# Fitting a helical minibinder to an M23 peptidase domain

How can a helical protein cover a surface on which greasy and charged groups lie side by side? That was the problem posed by a peptidase M23 domain-containing protein from Campylobacterales. Its strands and loops offered isoleucines, leucine and tyrosines to bury, interspersed with arginine, histidines and carboxylates that need water or a polar partner.

We had this target sequence: MAPLEDFVVKRKFGNYIDPIYKIKIFNESVILSSNVPNAKVQNVLDGKVIYAKDTAVLEKVVIVENSYGIHTIYAHLSKIAPTIKVGEKIRKGYVIGRVEQDLTFEVTQKNYHIDPLELITVK

The starting binder had 78 residues: METARERLERIVREILAEGADDLDELLERNRPHIEEFVDEALGDDGAADYPEEVYAILYNMIRQEFIRAIIAARAEAQ

Modelled complex:
């Protein structure tokens, strides 16, 4: 299940060479760009909300603790849904919030970053 | 008064004035700046009210914001 209904991948996970300076960096997250403005963001895996705050730099952020040591992170949200509270268990598909256009989406398992697109399947 | 985004951008301009080319070295040297932003994101609750994973996740994500800002600032300096 994807966190946005209608989107394109604006920034891919993994190794990337900056086109201007040819600097190698590792993208630890993806940017998914919604084709619909002010799109709803959906929780992709059953889990527990362990963080939900406005961070200014990352804008609004929700972190979900999932099974098997997985964490899913939704950043640069324009809105966190008013029903999201730290400690709340939420099912797959639960509305987390909204983005104006771009969602920063990150997945970790224990100490490793995972390509979020492999998690959100369905091609 | 300076916003968090304006403060990040000012710090990045100061980092570029140092002249170092190694990005990992620049970020390690400037770790305290990243930590300050993480502390702000934790708020009055502080790190003690959150699992250790929250601090690590926020740190890494804010570090990525620094990387993007450094790259953007280098492009403007050309």
């Amino acid at each position: 299940m994807a966190p946005l209904e209608d989107f394109v991948v604006k920034r891919k996970f993994g190794n990337y060479i900056d086109p201007i300076y040819k600097i190698k960096i590792f993208n630890e997250s993806v940017i998914l760009s919604s084709n619909v403005p002010n799109a709803k963001v959906q929780n992709v895996l059953d889990g527990k909300v362990i963080y939900a705050k406005d961070t200014a730099v990352l804008e609004k952020v929700v972190i979900v603790e999932n099974s098997y040591g997985i964490h899913t992170i939704y950043a640069h949200l324009s809105k966190i849904a008013p029903t999201i509270k730290v400690g709340e268990k939420i099912r797959k598909g639960y509305v987390i919030g909204r983005v104006e256009q771009d969602l920063t989406f990150e997945v970790t398992q224990k100490n490793y970053h995972i390509d979020p697109l492999e998690l959100i399947t369905v091609k | 008064m300076e916003t968090a985004r304006e403060r990040l951008e000012r710090i990045v301009r100061e980092i570029l004035a140092e002249g170092a080319d190694d990005l990992d070295e620049l970020l390690e040297r400037n770790r305290p700046h990243i930590e300050e932003f993480v502390d702000e994101a934790l708020g009055d609750d502080g790190a003690a009210d959150y699992p250790e994973e929250v601090y690590a996740i926020l740190y890494n994500m804010i570090r990525q914001e620094f990387i993007r800002a450094i790259i953007a600032a280098r492009a403007e300096a050309q």

The binder laid its third helix across the site, with further contacts from the first two. Every structure and verdict here came from computation, and no affinity was measured.

## 1. Ile71Tyr

Under Ile71Tyr, in helix 3, predicted binding was essentially unaffected. Isoleucine had rested against target Asp18 and Ile25, and tyrosine kept these while also reaching Tyr16. The added contact brought no evident benefit, so the starting design stayed.

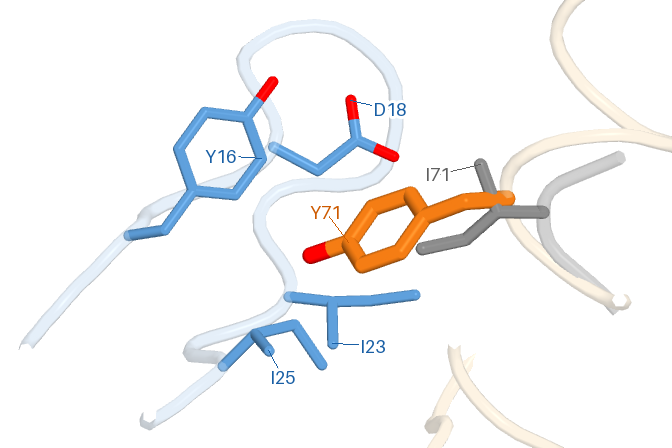
Ile71Tyr beside target Tyr16, Asp18 and Ile25, with the old side chain gray, the new one orange and target residues blue. The close-ups each come from a single predicted structure, whose polar contacts are dashed; the text counts only contacts that most of the models share.

## 2. Ile57Val and Leu58Gln

This helix 3 variant was set against the starting design, and its modelled binding was inferior. Valine still met target Ile63 and Ile73 but fell short of His71. Glutamine only grazed target Tyr51, where leucine had nestled. Either loss of hydrophobic contact could have mattered.

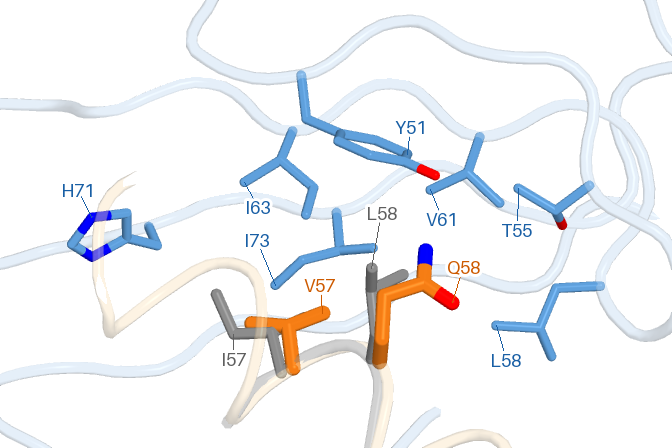
Ile57Val and Leu58Gln among target Tyr51, Ile63, His71 and Ile73.

## 3. Arg68His

Given Arg68His, in helix 3, the model expected improved binding. The binder's arginine had hydrogen-bonded to target Asn27, but it also pressed its positive charge against target Arg11. Histidine, usually neutral, hydrogen-bonded to both, and binder Gln64 gained a bond to the backbone of target Glu28.

Trading repulsion for a polar partnership probably explained the gain. This became the best design so far.

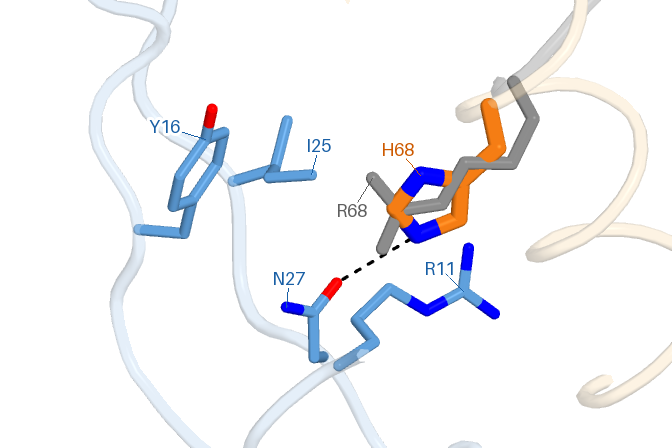
Arg68His beside target Arg11 and Asn27.

## 4. Leu23Gln and Ala41Tyr

With Leu23Gln and Ala41Tyr, both in helix 2, predicted binding was far worse. The small alanine had sat against target Thr55, its backbone hydrogen-bonded to Tyr51. Tyrosine instead engaged target Ala56 and Val57. Glutamine met target Ile23 and the Lys24 backbone, where leucine had made only glancing contact.

The bulky ring may have displaced the helix, although the two replacements were not separated.

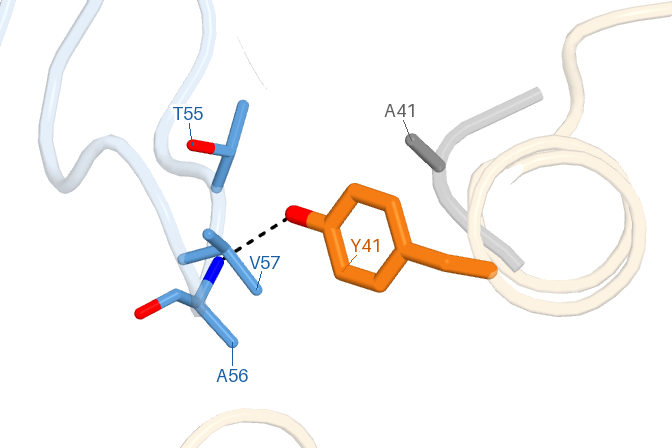
Ala41Tyr near target Thr55, Ala56 and Val57, with the old binder laid onto the new pose.

## 5. Arg5Lys and Asn60Pro

Beside the best design so far, this variant was computed to be the weaker binder. In helix 1, lysine lost arginine's hydrogen bond to the backbone of target Val57. Proline, like asparagine, only skimmed target Glu28 and His113, but it lacks the backbone NH that a helix needs. It may have distorted helix 3, and binder Ala41 and Leu42 also lost their hold on the target.

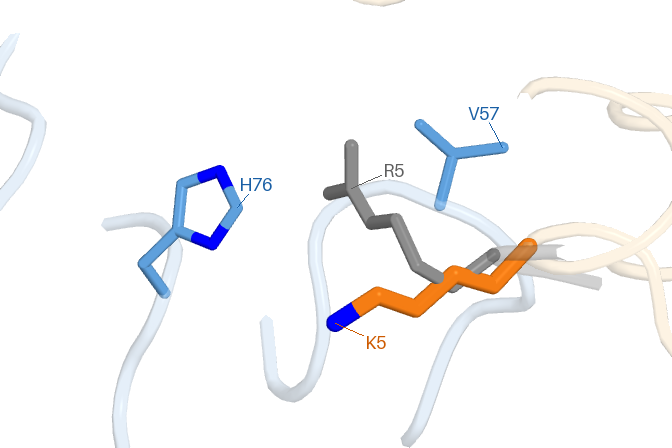
Arg5Lys near target Val57 and His76.

## 6. Leu42Asn and His68Asn

Given Leu42Asn in helix 2 and His68Asn in helix 3, the model expected greatly diminished binding. Position 42 lost its backbone hydrogen bond to target Lys53. Asn68 still bonded to target Arg11, but no longer lay against it or reached Asn27. A neutral side chain alone may not have sufficed there, though Leu42Asn could share the blame.

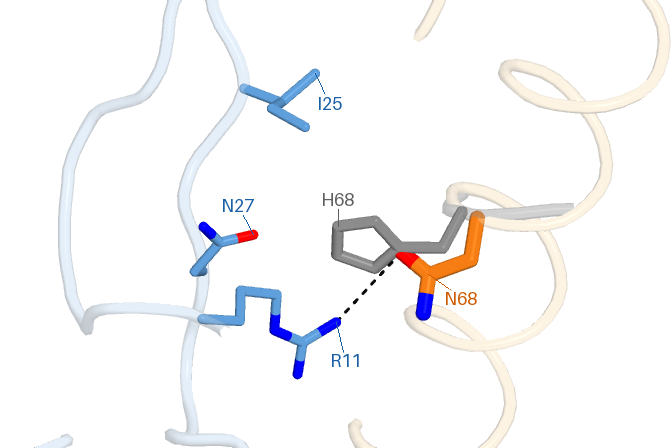
His68Asn beside target Arg11 and Asn27.

## 7. Leu23Ile and Leu58His

Under Leu23Ile and Leu58His, predicted binding hardly moved, and neither was kept. Position 23 remained peripheral. Histidine preserved leucine's contact with target Tyr51 and added a hydrogen bond to it. Recalling the glutamine, we could infer that close contact with this ring mattered more than being strictly nonpolar.

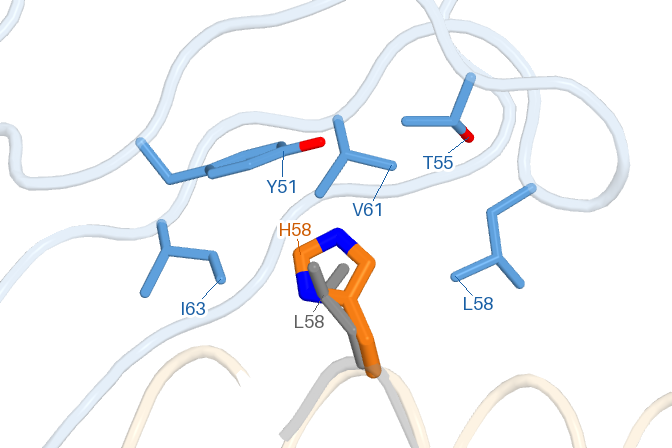
Leu58His beside target Tyr51.

## 8. Leu23Gly and Ile67Gln

The variant with Leu23Gly and Ile67Gln proved inferior in modelled binding. Glycine gave up leucine's light touch on target Ile23 and Ile25, while glutamine abandoned the contact that isoleucine had made with Ile25 from helix 3. Uncovering this greasy patch was a plausible cost, as was loosening helix 2 with glycine.

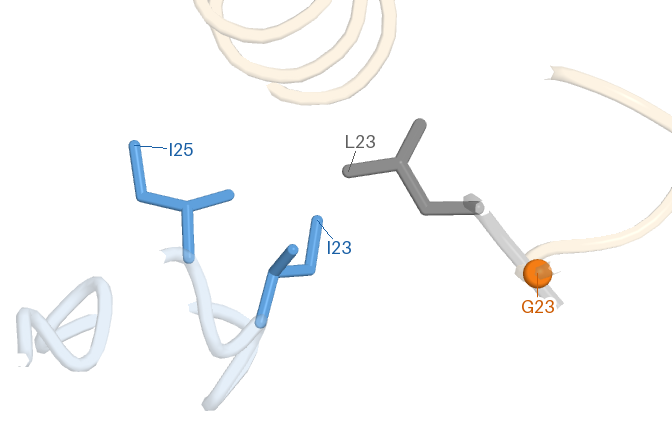
Leu23Gly near target Ile23 and Ile25.

## 9. Asp45Glu

Given Asp45Glu, in the loop after helix 2, the model expected unaltered binding. Neither acid held a lasting contact with the target. The bond from binder Arg5 to the target Val57 backbone also disappeared, without apparent cost.

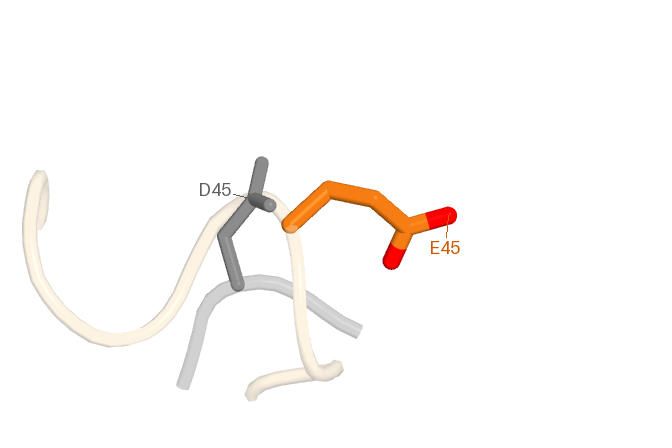
Asp45Glu, with no target residue close enough to be drawn.

## 10. Gln64Glu

Under Gln64Glu, in helix 3, predicted binding stayed about the same. Glutamine had hydrogen-bonded to the backbone of target Phe26 and Glu28. Glutamate kept the Glu28 bond, added one to Ser29 and formed a salt bridge with Arg11, but it also brought negative charge near target Glu28 and Glu106. Attraction and repulsion seemed to cancel, and glutamine stayed.

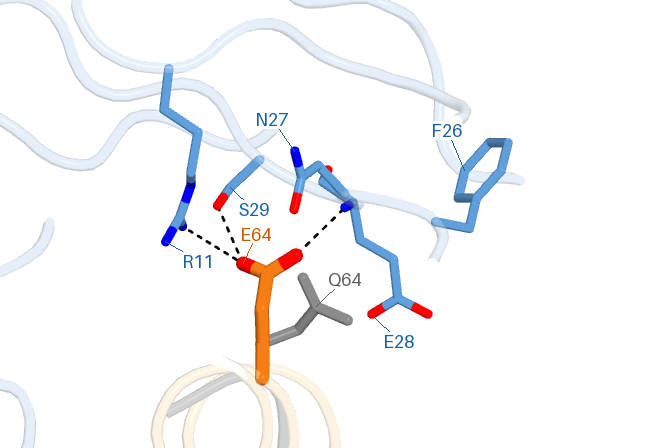
Gln64Glu among target Arg11, Phe26, Glu28 and Ser29.

## 11. Arg5Gln and Ile57Val

This variant was indistinguishable from the best design so far in computed binding. Glutamine lost the bond to target Val57, and valine again held target Ile63 and Ile73 while missing His71. Both losses seemed tolerable, which cast suspicion on Leu58Gln and Asn60Pro in the earlier pairs, without proving either responsible.

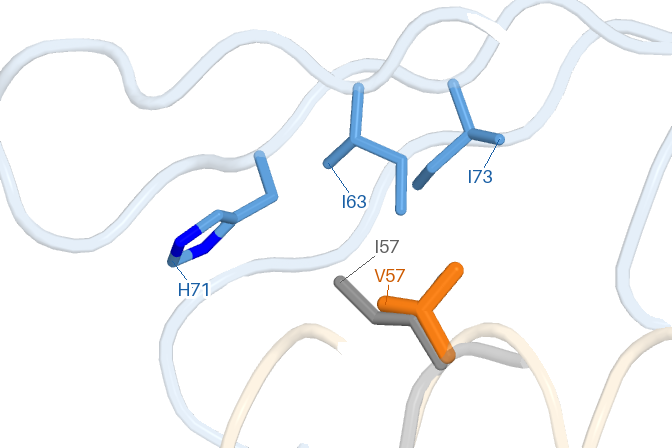
Ile57Val beside target Ile63, His71 and Ile73.

## 12. Ala4Gly and Ala56Arg

Given Ala4Gly in helix 1 and Ala56Arg in helix 3, the model expected improved binding. Glycine loosened alanine's contact with target Ala56. At binder position 56, alanine had made no lasting contact, whereas the long arginine reached target Asn111 and hydrogen-bonded to it.

That new bond was an appealing explanation, but neither replacement was tried alone. Both joined His68 in the best design so far.

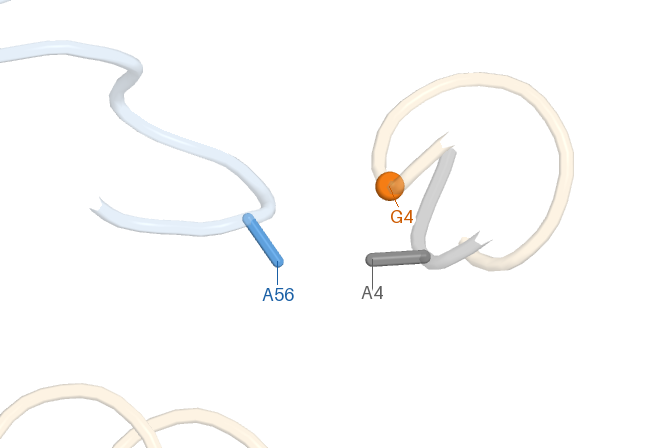
Ala4Gly beside target Ala56.

## 13. Glu65Pro and Ile67Val

Under Glu65Pro and Ile67Val, both in helix 3, predicted binding was much worse. Glutamate had laid its carbon chain against target Val57 and Leu58 and hydrogen-bonded to His76. Proline did none of this, and the shorter valine lost target Ile25. The missing contacts and strain from a mid-helix proline could all have contributed.

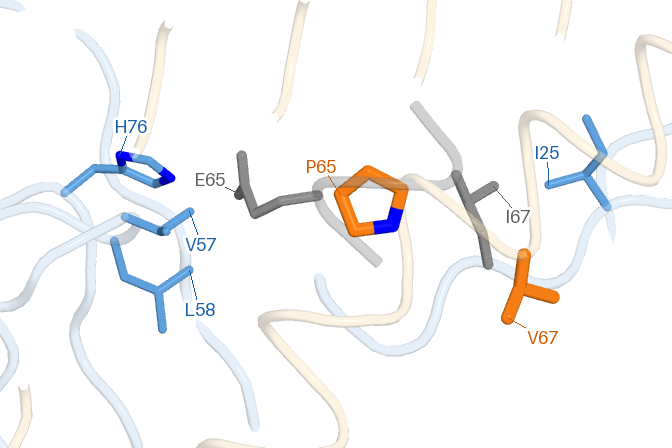
Glu65Pro and Ile67Val near target Ile25, Val57, Leu58 and His76.

## 14. Asp21Asn and Ile71Leu

Modelled binding for this variant matched that of the best design so far. Loop position 21 stayed clear of the target, and leucine covered target Asp18 and Ile25 as isoleucine had. As with tyrosine, the exact shape at binder position 71 seemed unimportant.

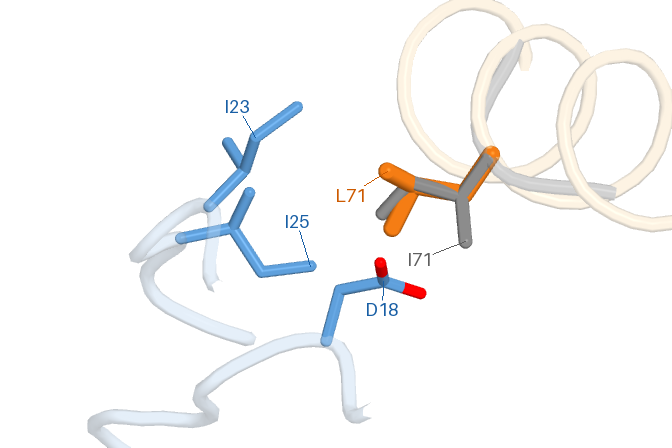
Ile71Leu beside target Asp18 and Ile25.

## 15. Asp45Glu and Ala73Val

Given Asp45Glu and Ala73Val, the model expected little change in binding. Position 73, in helix 3, remained out of contact. This time the glutamate formed a salt bridge with target Lys53, but such pairs often gain little when water competes for both charges.

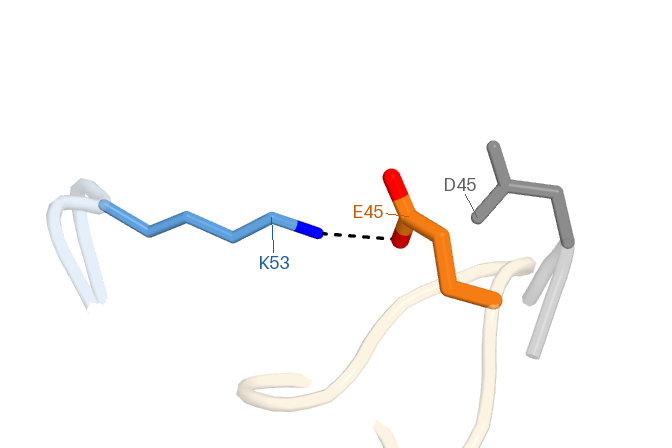
Asp45Glu beside target Lys53.

## 16. Asp21Asn and Asp45Glu

Under these two loop replacements, predicted binding was unaffected. Neither position engaged the target before or after. The bridge to target Lys53 did not recur, suggesting that it was a fleeting one.

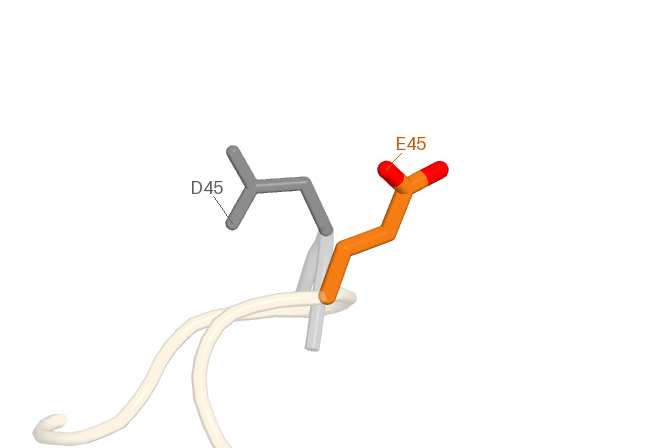
Asp45Glu, with no target residue near enough to appear.

## 17. Glu53Ala and Gln64Glu

This helix 3 variant was set against the best design so far, and its computed binding was comparable. Alanine still touched target His71, so the carboxylate at binder position 53 seemed dispensable. Glu64 again paired with target Arg11 while crowding Glu28 and Glu106. Neither replacement was kept.

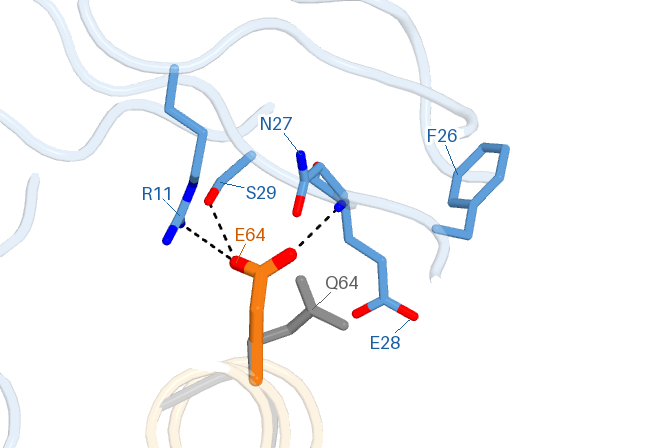
Gln64Glu among target Arg11, Phe26, Glu28 and Ser29.

## What the target wanted

The best design overall came from variant 12 and carried Ala4Gly, Ala56Arg and Arg68His. It was predicted to bind better than the starting design, with a confidently modelled interface.

Its sequence was: METGRERLERIVREILAEGADDLDELLERNRPHIEEFVDEALGDDGAADYPEEVYRILYNMIRQEFIHAIIAARAEAQ

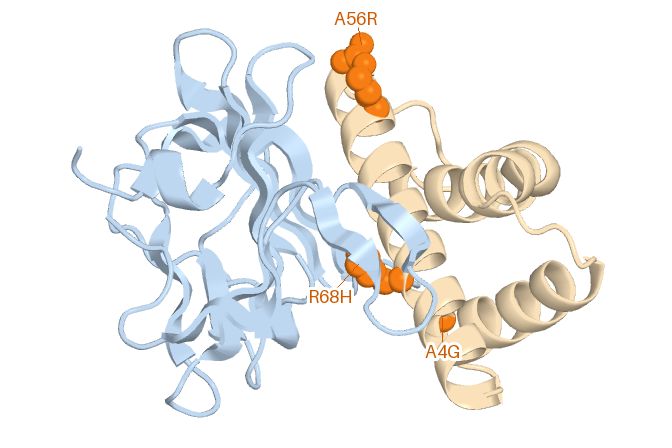
The final complex, with the target pale blue, the binder pale orange and side chains that differ from the start as orange spheres.

The predictions favored an intact third helix with a hydrophobic face. Binder Ile57, or valine in its place, covered target Ile63 and Ile73, Leu58 or histidine met target Tyr51, and Ile67 and a sizeable residue at 71 covered target Ile25. Binder Phe37, Val54, Met61 and Ile62 extended this surface but were never varied.

Among polar contacts, the clearest preference was for binder His68, which partnered target Arg11 and Asn27 without a clash of charges. The favored design also had Glu65 bonded to target His76, Gln64 to the target backbone, and Arg56, introduced together with Gly4, to target Asn111. In helix 2, Ala41 and Leu42 placed their backbone within bonding reach of target Tyr51 and Lys53.

The predictions argued against a positive charge facing target Arg11. Less firmly, since these changes came in pairs, they disfavored proline in helix 3, bulk at binder position 41, and side chains too short or polar to keep contact with target Tyr51 and Ile25. Extra salt bridges from binder positions 45 and 64 brought no predicted gain.